A minibinder against a Thermus response regulator

The target was a response regulator from Thermus, possibly a single domain of it.

Target sequence: MRWAWVVDDSPERYEVLGLFLQSRWGVEAVRFSPEVPEDFGEAWVVSLDYHLAGCTALEALKRLPPERLAGRLYVVHSTAGLEATLLEDWLRKQGLEVIRYPYTLIRMEVRPKRRLGRSGPVQPPG

Starting binder, 66 residues: SREEVEERRRMVEAFEAEYQYLEEEADRLIREGIIDEERLDRVLRRLERVDRRLHRVYRELIREAQ

Structure prediction before any mutation:
């Protein structure tokens, strides 16, 4: 089963983040936690905020054995620009597959549609 | 150099202000309903462009701090 793990201590974000991961990568289930777990198990995608209740995601991930991090996609969804960049950079230096997709852009992609409206893909003319 | 770091800090301030403005504009268009999809698309494309520019400057600042 393809599933995702969302690490974010803001529960109001969970529905949007879950819908985004299901839509973008076709995950069948999404788990949510306010902190980095000791093991992501077989999660195919992990989506990370930077600022968590007791520590940063970067601090928590550094405490995990490297084998517990391997074999999945990491999405950095933090809107804390510099901090999200630090986390992204560190994950890449570990050889992990990482993309940065700030929650602001996720929220606007997943936004509730009116009956006739659709989310517009961004296609700049320039 | 100190001049280069100060220039990057000014760029961050300008881009962060533009990012916030564009986010507020996108939220306004979404709240009003997506009647003008082309305008919303333009705002979102600009927001993505500003996000990329900010990311580049942040990476430069991180390198300078190492």
């Amino acid at each position: 089963m393809r599933w995702a793990w969302v690490v974010d201590d803001s529960p109001e974000r969970y529905e949007v983040l879950g819908l985004f991961l299901q839509s973008r990568w076709g995950v069948e289930a999404v788990r949510f936690s306010p902190e980095v777990p000791e093991d992501f198990g077989e999660a195919w995608v992990v989506s990370l905020d930077y600022h968590l209740a007791g520590c940063t995601a970067l601090e928590a991930l550094k405490r995990l054995p490297p084998e517990r991090l391997a074999g999945r996609l990491y999405v950095v969804h933090s809107t804390a620009g510099l901090e999200a960049t630090l986390l992204e950079d560190w994950l890449r230096k570990q050889g992990l597959e990482v993309i940065r997709y700030p929650y602001t852009l996720i929220r606007m992609e997943v936004r509730p549609k009116r009956r006739l409206g659709r989310s517009g893909p961004v296609q700049p003319p320039g | 150099s100190r001049e280069e770091v100060e220039e990057r800090r000014r760029m961050v301030e300008a881009f962060e202000a533009e990012y916030q403005y564009l986010e507020e504009e996108a939220d306004r268009l979404i709240r009003e309903g997506i009647i003008d999809e082309e305008r919303l698309d333009r705002v979102l494309r600009r927001l993505e462009r500003v996000d990329r520019r900010l990311h580049r400057v942040y990476r430069e600042l991180i390198r300078e701090a190492q």

All structures were computed rather than measured, and every effect on binding is a prediction drawn from how favorably the modelled interface was judged.

The first variant, D27N with D41Q, ranked lower than the starting design. Asp27, in the binder's first helix, had formed a salt bridge with the target's Arg107, which neutral asparagine reduced to a hydrogen bond. Gln41 only grazed the target's Arg111. The lost charge pairing may explain the decline, and the starting design remained the parent.

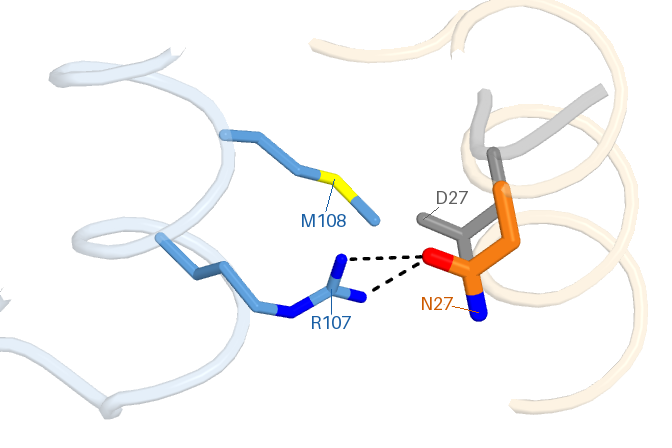
D27N near the target's Arg107 and Met108, with the old side chain gray, the new one orange and target residues blue. Only one of the repeated predictions is pictured each time, with dashes for its possible hydrogen bonds; the description keeps to bonds found in a majority of the models.

Combining D27N with L40Q and I62L also lowered predicted affinity. In the second helix, Gln40 hydrogen-bonded to the target's Arg111, and Leu62 kept isoleucine's contacts with the target's Leu82, Thr85 and Leu86. However, the binder shifted, and neither its Asn27 nor its Glu23 retained a salt bridge to Arg107.

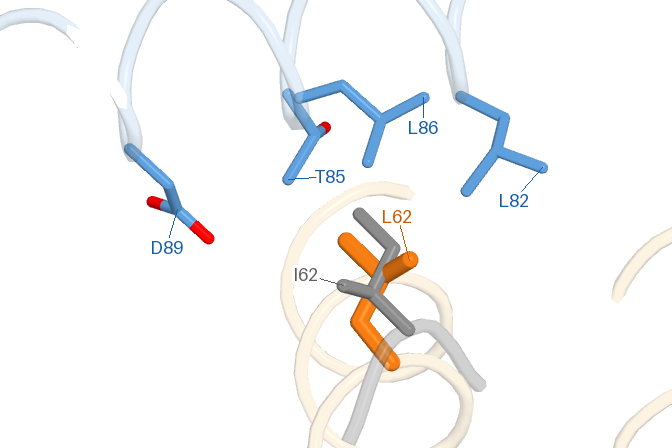
I62L beside the target's Leu82, Thr85, Leu86 and Asp89.

E48D, Y58L and R59K together ranked far lower, and the complex could no longer be modelled reliably. The parent's Tyr58 had lain against the target's Gly81, Leu82 and Thr85. Glycine leaves room for a broad ring, which leucine may replace poorly, although the other mutations also altered contacts, those with the target's Leu105 and Asp89.

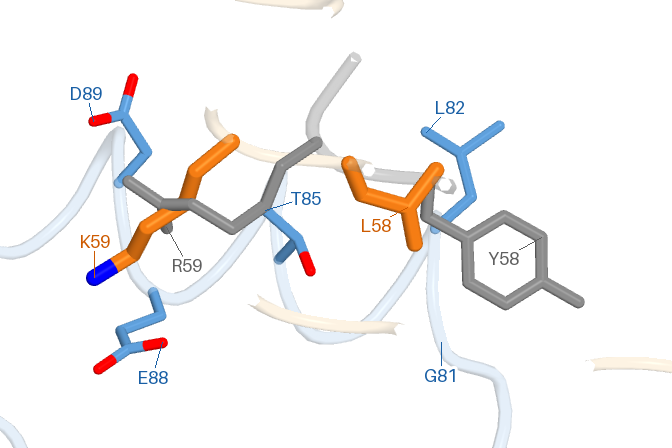
Y58L and R59K near the target's Gly81, Leu82, Thr85 and Asp89.

The pair D51H and H55S was predicted to be very harmful, leaving the binder's placement uncertain. Asp51 had paired with the target's Arg100, while His55 rested on the target's Thr85 and Arg100 and hydrogen-bonded to its Glu88. Removing both the acid and the histidine at 55 probably dismantled this polar network.

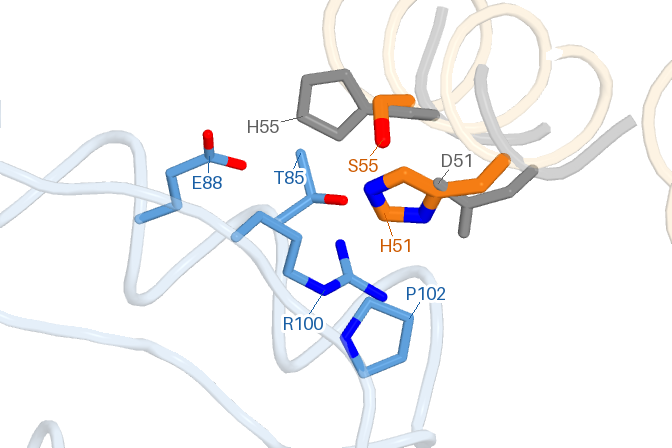
D51H and H55S near the target's Thr85, Glu88 and Arg100.

Predicted affinity rose with R2E and E48V. Position 2 made no lasting contact with the target in either form. Glu48 had pressed against the target's Leu105, which valine touched only lightly, so any benefit there may have come from removing a charge beside a nonpolar side chain. This variant became the parent.

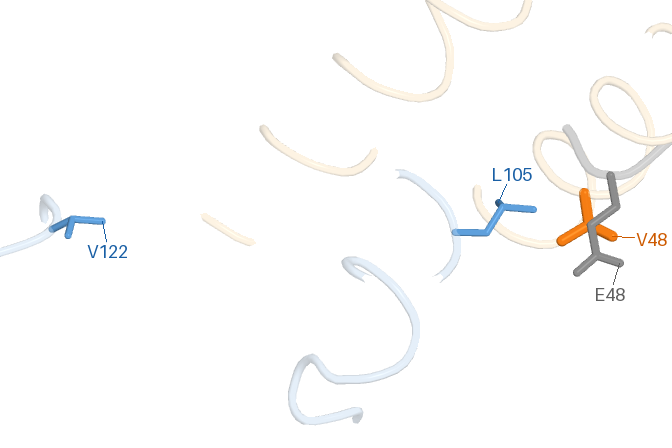
E48V beside the target's Leu105 and Val122.

A variant carrying Y19F, I30V, E37S and V48L ranked much lower and yielded no dependable complex. It shortened Ile30, which had leaned on the target's Arg111, and removed the acid that paired Glu37 with the target's Arg114. It also altered the residues facing the target's Thr104 and Leu105, so the cause could not be assigned.

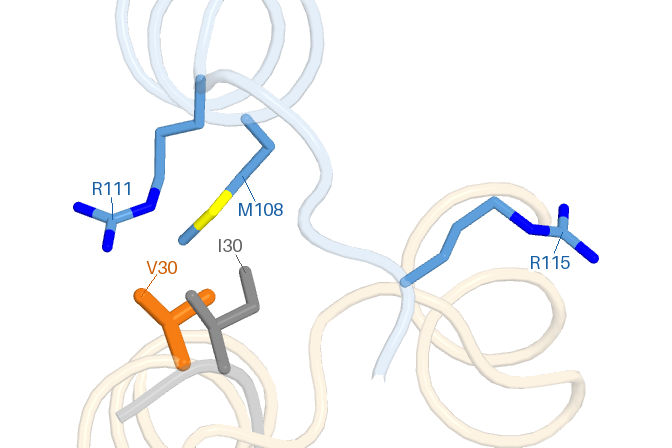
I30V near the target's Met108, Arg111 and Arg115.

With Y58M and Q66V, predicted affinity fell steeply and the binding arrangement became uncertain. Valine could not reproduce the side-chain hydrogen bonding of the terminal Gln66, whose partner had been the target's Lys93. Methionine, like leucine earlier, removed the ring at 58, again suggesting that the target's Gly81 patch suited an aromatic residue.

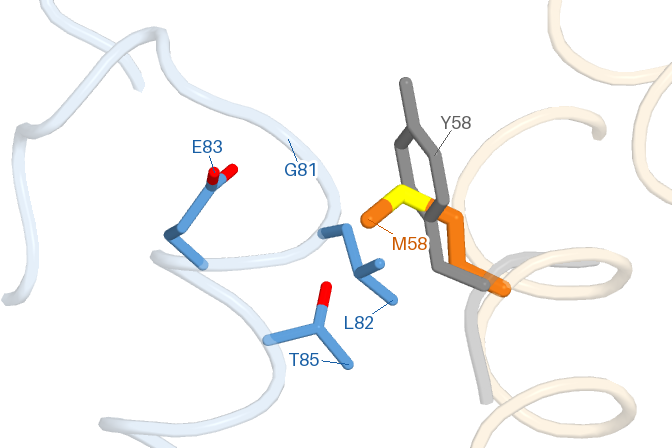
Y58M, overlaid on the parent's complex, near the target's Gly81, Leu82 and Thr85.

The combination of E37P, L40E, L44F and R59M was predicted to be helpful. Glu40 made a new salt bridge to the target's Arg111. Phe44 covered the target's Leu105 and Met108, where leucine had reached only Met108, and Met59 settled against the target's Thr85, which arginine had just brushed. The binder shifted, and its positions 37 and 23 lost their salt bridges, but the new pairing and wider nonpolar contact apparently compensated. All four mutations were carried forward.

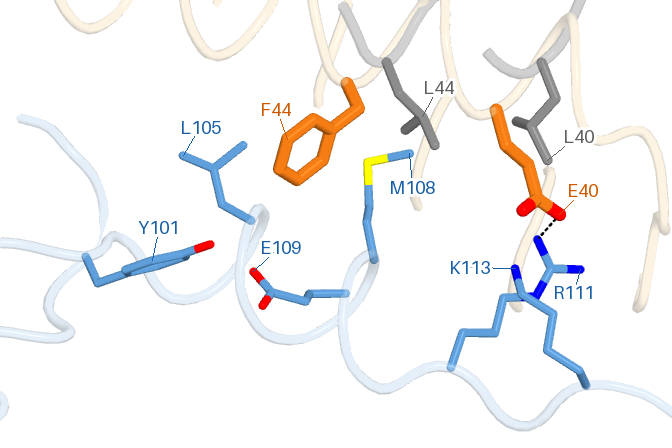
L44F and L40E near the target's Leu105, Met108 and Arg111.

E23R, L29F, E40L and M59D ranked far below this new parent, with no trustworthy model of the complex. The variant removed Glu40's partnership with the target's Arg111 and put a charge where Met59 had met the target's Thr85. Arginine also replaced Glu23, a hydrogen-bonding partner of the target's Thr104, and may have been repelled by the target's Arg107.

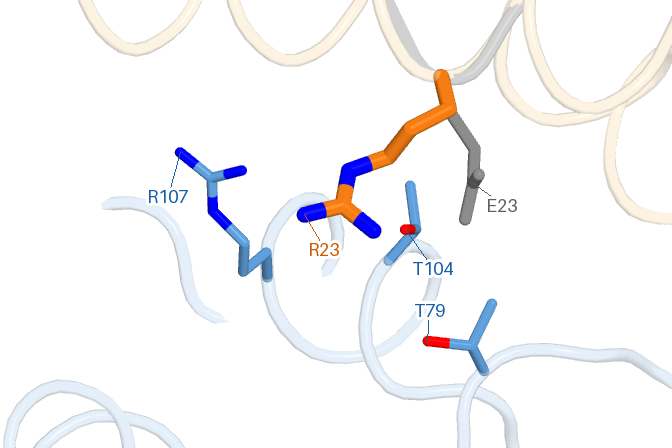
E23R, overlaid on the parent's complex, near the target's Thr104 and Arg107.

Predicted affinity dropped sharply for L47A with I62Y. Ala47 touched the target's Met108 instead of Leu105, and the binder's Val48 lost Leu105 too. Tyr62 retained only Leu86 of isoleucine's target partners, Leu82, Thr85 and Leu86. One side chain seemed too small for its site and the other too bulky.

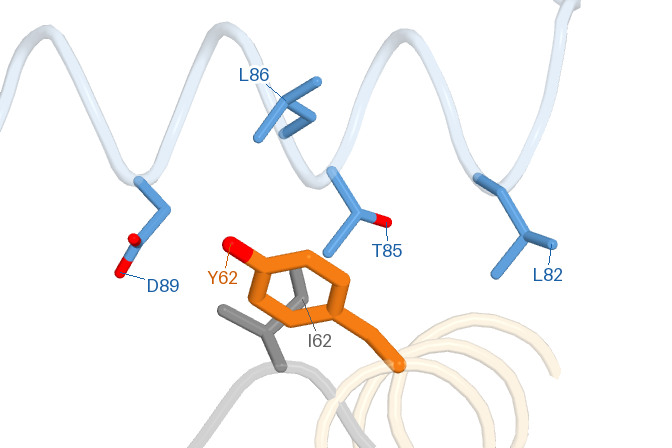
I62Y beside the target's Leu82, Thr85 and Leu86.

Y19W with I34G ranked higher and became the parent. Tyr19 had rested on the target's Ala80, whereas the larger tryptophan lay across the target's Pro102 and Thr104. Proline is a good stacking partner for an indole ring, which plausibly outweighed the backbone hydrogen bonds to the target's Arg111 lost at the binder's Leu29 and loop position 34.

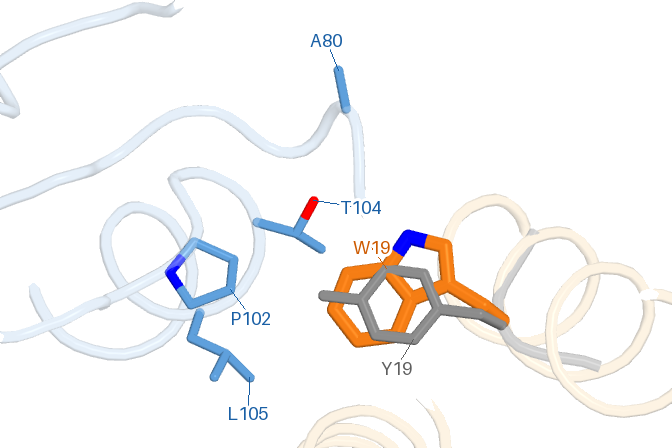
Y19W near the target's Ala80, Pro102 and Thr104.

E23R, paired this time with L47M, was predicted to be strongly harmful. Met47 preserved leucine's contacts with the target's Thr104 and Leu105. Arg23 still touched Thr104 but lacked glutamate's hydrogen bond to it. That loss and the reversed charge offered a likely explanation, though methionine's share was unknown.

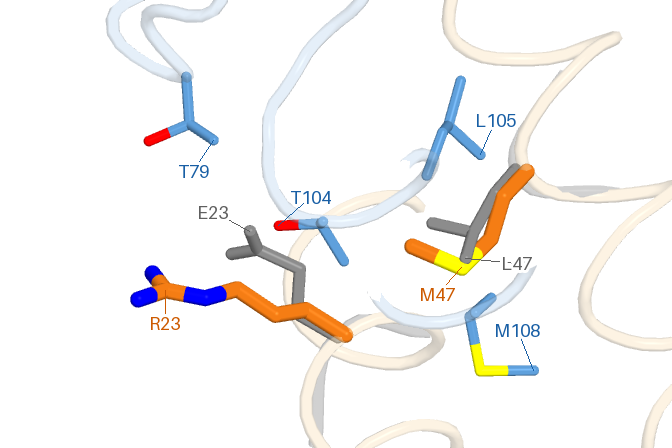
L47M and E23R near the target's Thr104, Leu105 and Met108.

Introducing A26D, E40Q and Q66E raised predicted affinity. Asp26 kept alanine's contact with the target's Met108 and added salt bridges to the target's Arg107 and Arg111, taking over the latter as Gln40 gave it up. Glu66 turned a hydrogen bond with the target's Lys93 into a salt bridge, despite lying near the target's Asp89. Better charge matching probably explained the gain, and all three mutations were kept.

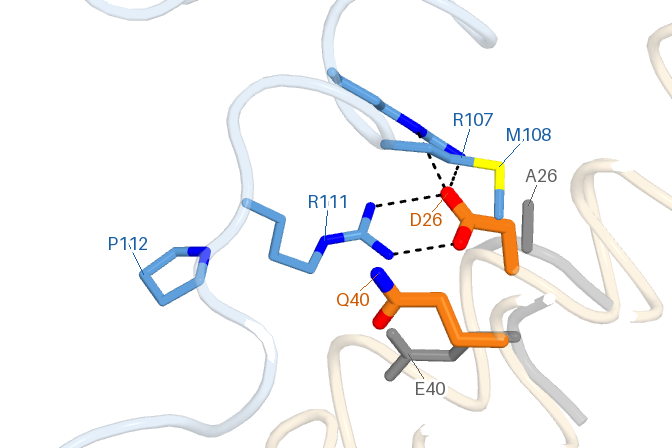
A26D and E40Q near the target's Arg107, Met108 and Arg111.

The set D26R, Q40F and H55E ranked much lower, and the binder had no well-defined position. Arginine replaced the acid that had bridged the target's Arg107 and Arg111, while glutamate replaced the histidine bonded to the target's Glu88. Both would invite repulsion. Position 40 had made only glancing contacts, and phenylalanine's effect was unclear.

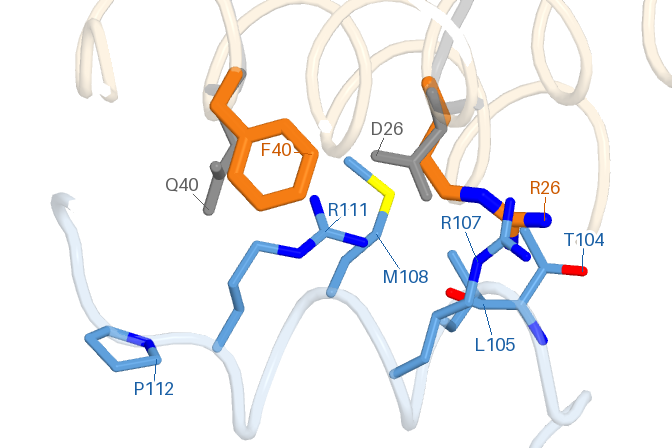
D26R and Q40F, overlaid on the parent's complex, near the target's Arg107, Met108 and Arg111.

E23D and E66A were together predicted to be harmful. Asp23 kept the hydrogen bond to the target's Thr104 and gained a salt bridge to the target's Arg107, but the shorter chain no longer nestled against the threonine. Ala66 lost the pairing with the target's Lys93. The added bridge apparently did not repay these losses.

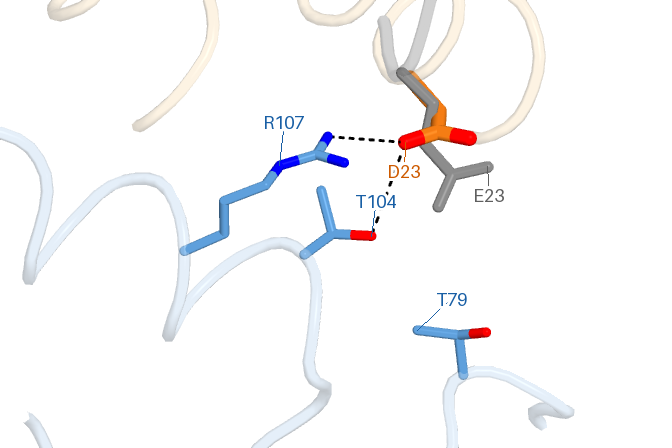
E23D near the target's Thr79, Thr104 and Arg107.

For D27R with H55E, the fall in predicted affinity was large, and no reliable complex emerged. Arg27 put a positive charge where aspartate had paired with the target's Arg107, and Glu55 again put an acid near the target's Glu88. Either clash could have been responsible.

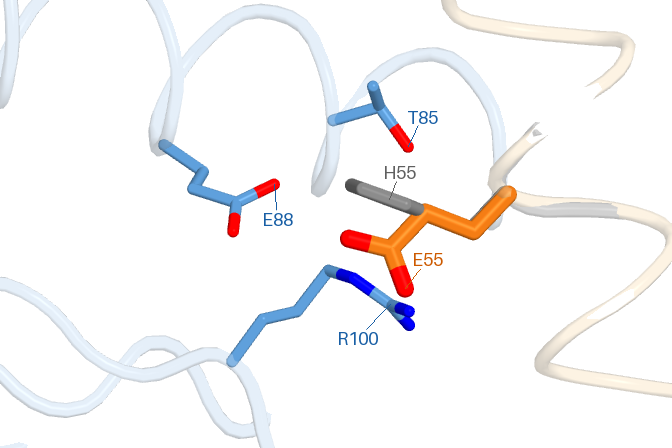
H55E, overlaid on the parent's complex, near the target's Thr85, Glu88 and Arg100.

G34Q with I62M was predicted to be harmless, ranking about level with the parent, which was retained. Loop position 34 stayed clear of the target. Met62 kept the target's Leu82, Thr85 and Leu86 and also reached its Asp89, suggesting that a flexible nonpolar chain could stand in for isoleucine.

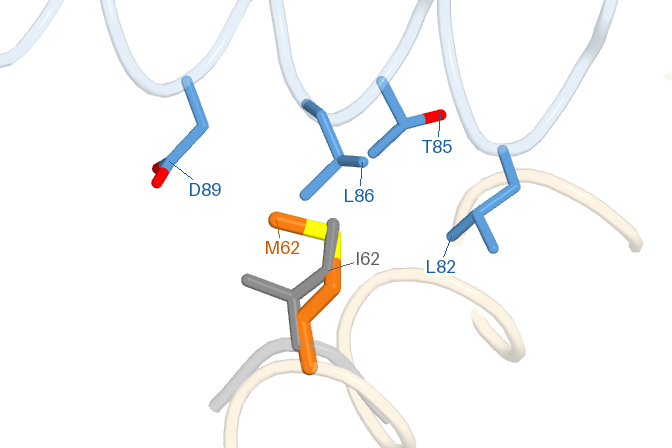
I62M beside the target's Leu82, Thr85, Leu86 and Asp89.

E23Y and D26M ranked far lower. Both still touched the target, at Thr104 and Met108 respectively, but the hydrogen bond to Thr104 and the salt bridges from position 26 to Arg107 and Arg111 disappeared. The binder's Trp19 also slipped off the target's Pro102. Packing alone seemed a poor substitute for these acids.

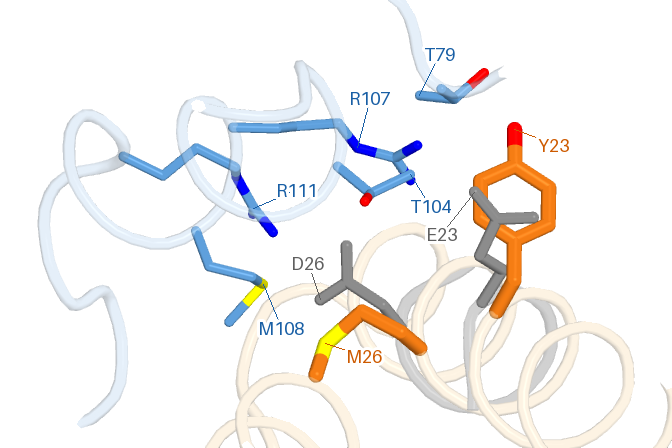
E23Y and D26M near the target's Thr104, Arg107, Met108 and Arg111.

The best design was therefore the variant that introduced A26D, E40Q and Q66E, having inherited R2E, Y19W, I34G, E37P, L44F, E48V and R59M. It ranked far higher than the starting design, and its interface was predicted with confidence.

Final sequence: SEEEVEERRRMVEAFEAEWQYLEEEDDRLIREGGIDPERQDRVFRRLVRVDRRLHRVYMELIREAE

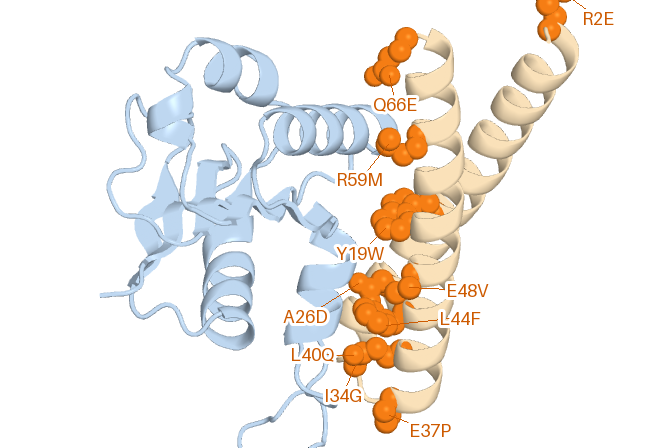
The whole final complex, with the target pale blue, the binder pale orange and side chains that differ from the start as orange spheres.

Because mutations always came in groups, the preferences at single positions remain inferences. On the binder's first helix, the predictions favored tryptophan at 19 over the target's Pro102 and Thr104, glutamate at 23 against Thr104, and aspartates at 26 and 27 facing the target's Arg107 and Arg111, with Ile30 alongside. On the second helix, they favored nonpolar Phe44, Leu47 and Val48 over the target's Leu105 and Met108, followed by Asp51 and His55 to engage its Arg100 and Glu88. The target's Gly81, Leu82, Thr85 and Leu86 were best covered by tyrosine at 58, methionine at 59 and isoleucine or methionine at 62, with a terminal glutamate reaching its Lys93.

The predictions argued against arginine at binder positions 23, 26 and 27, neutral replacements for those acids, and glutamate or serine at 55. Variants that removed the ring at 58, or that shrank 47 while placing a ring at 62, also ranked far lower.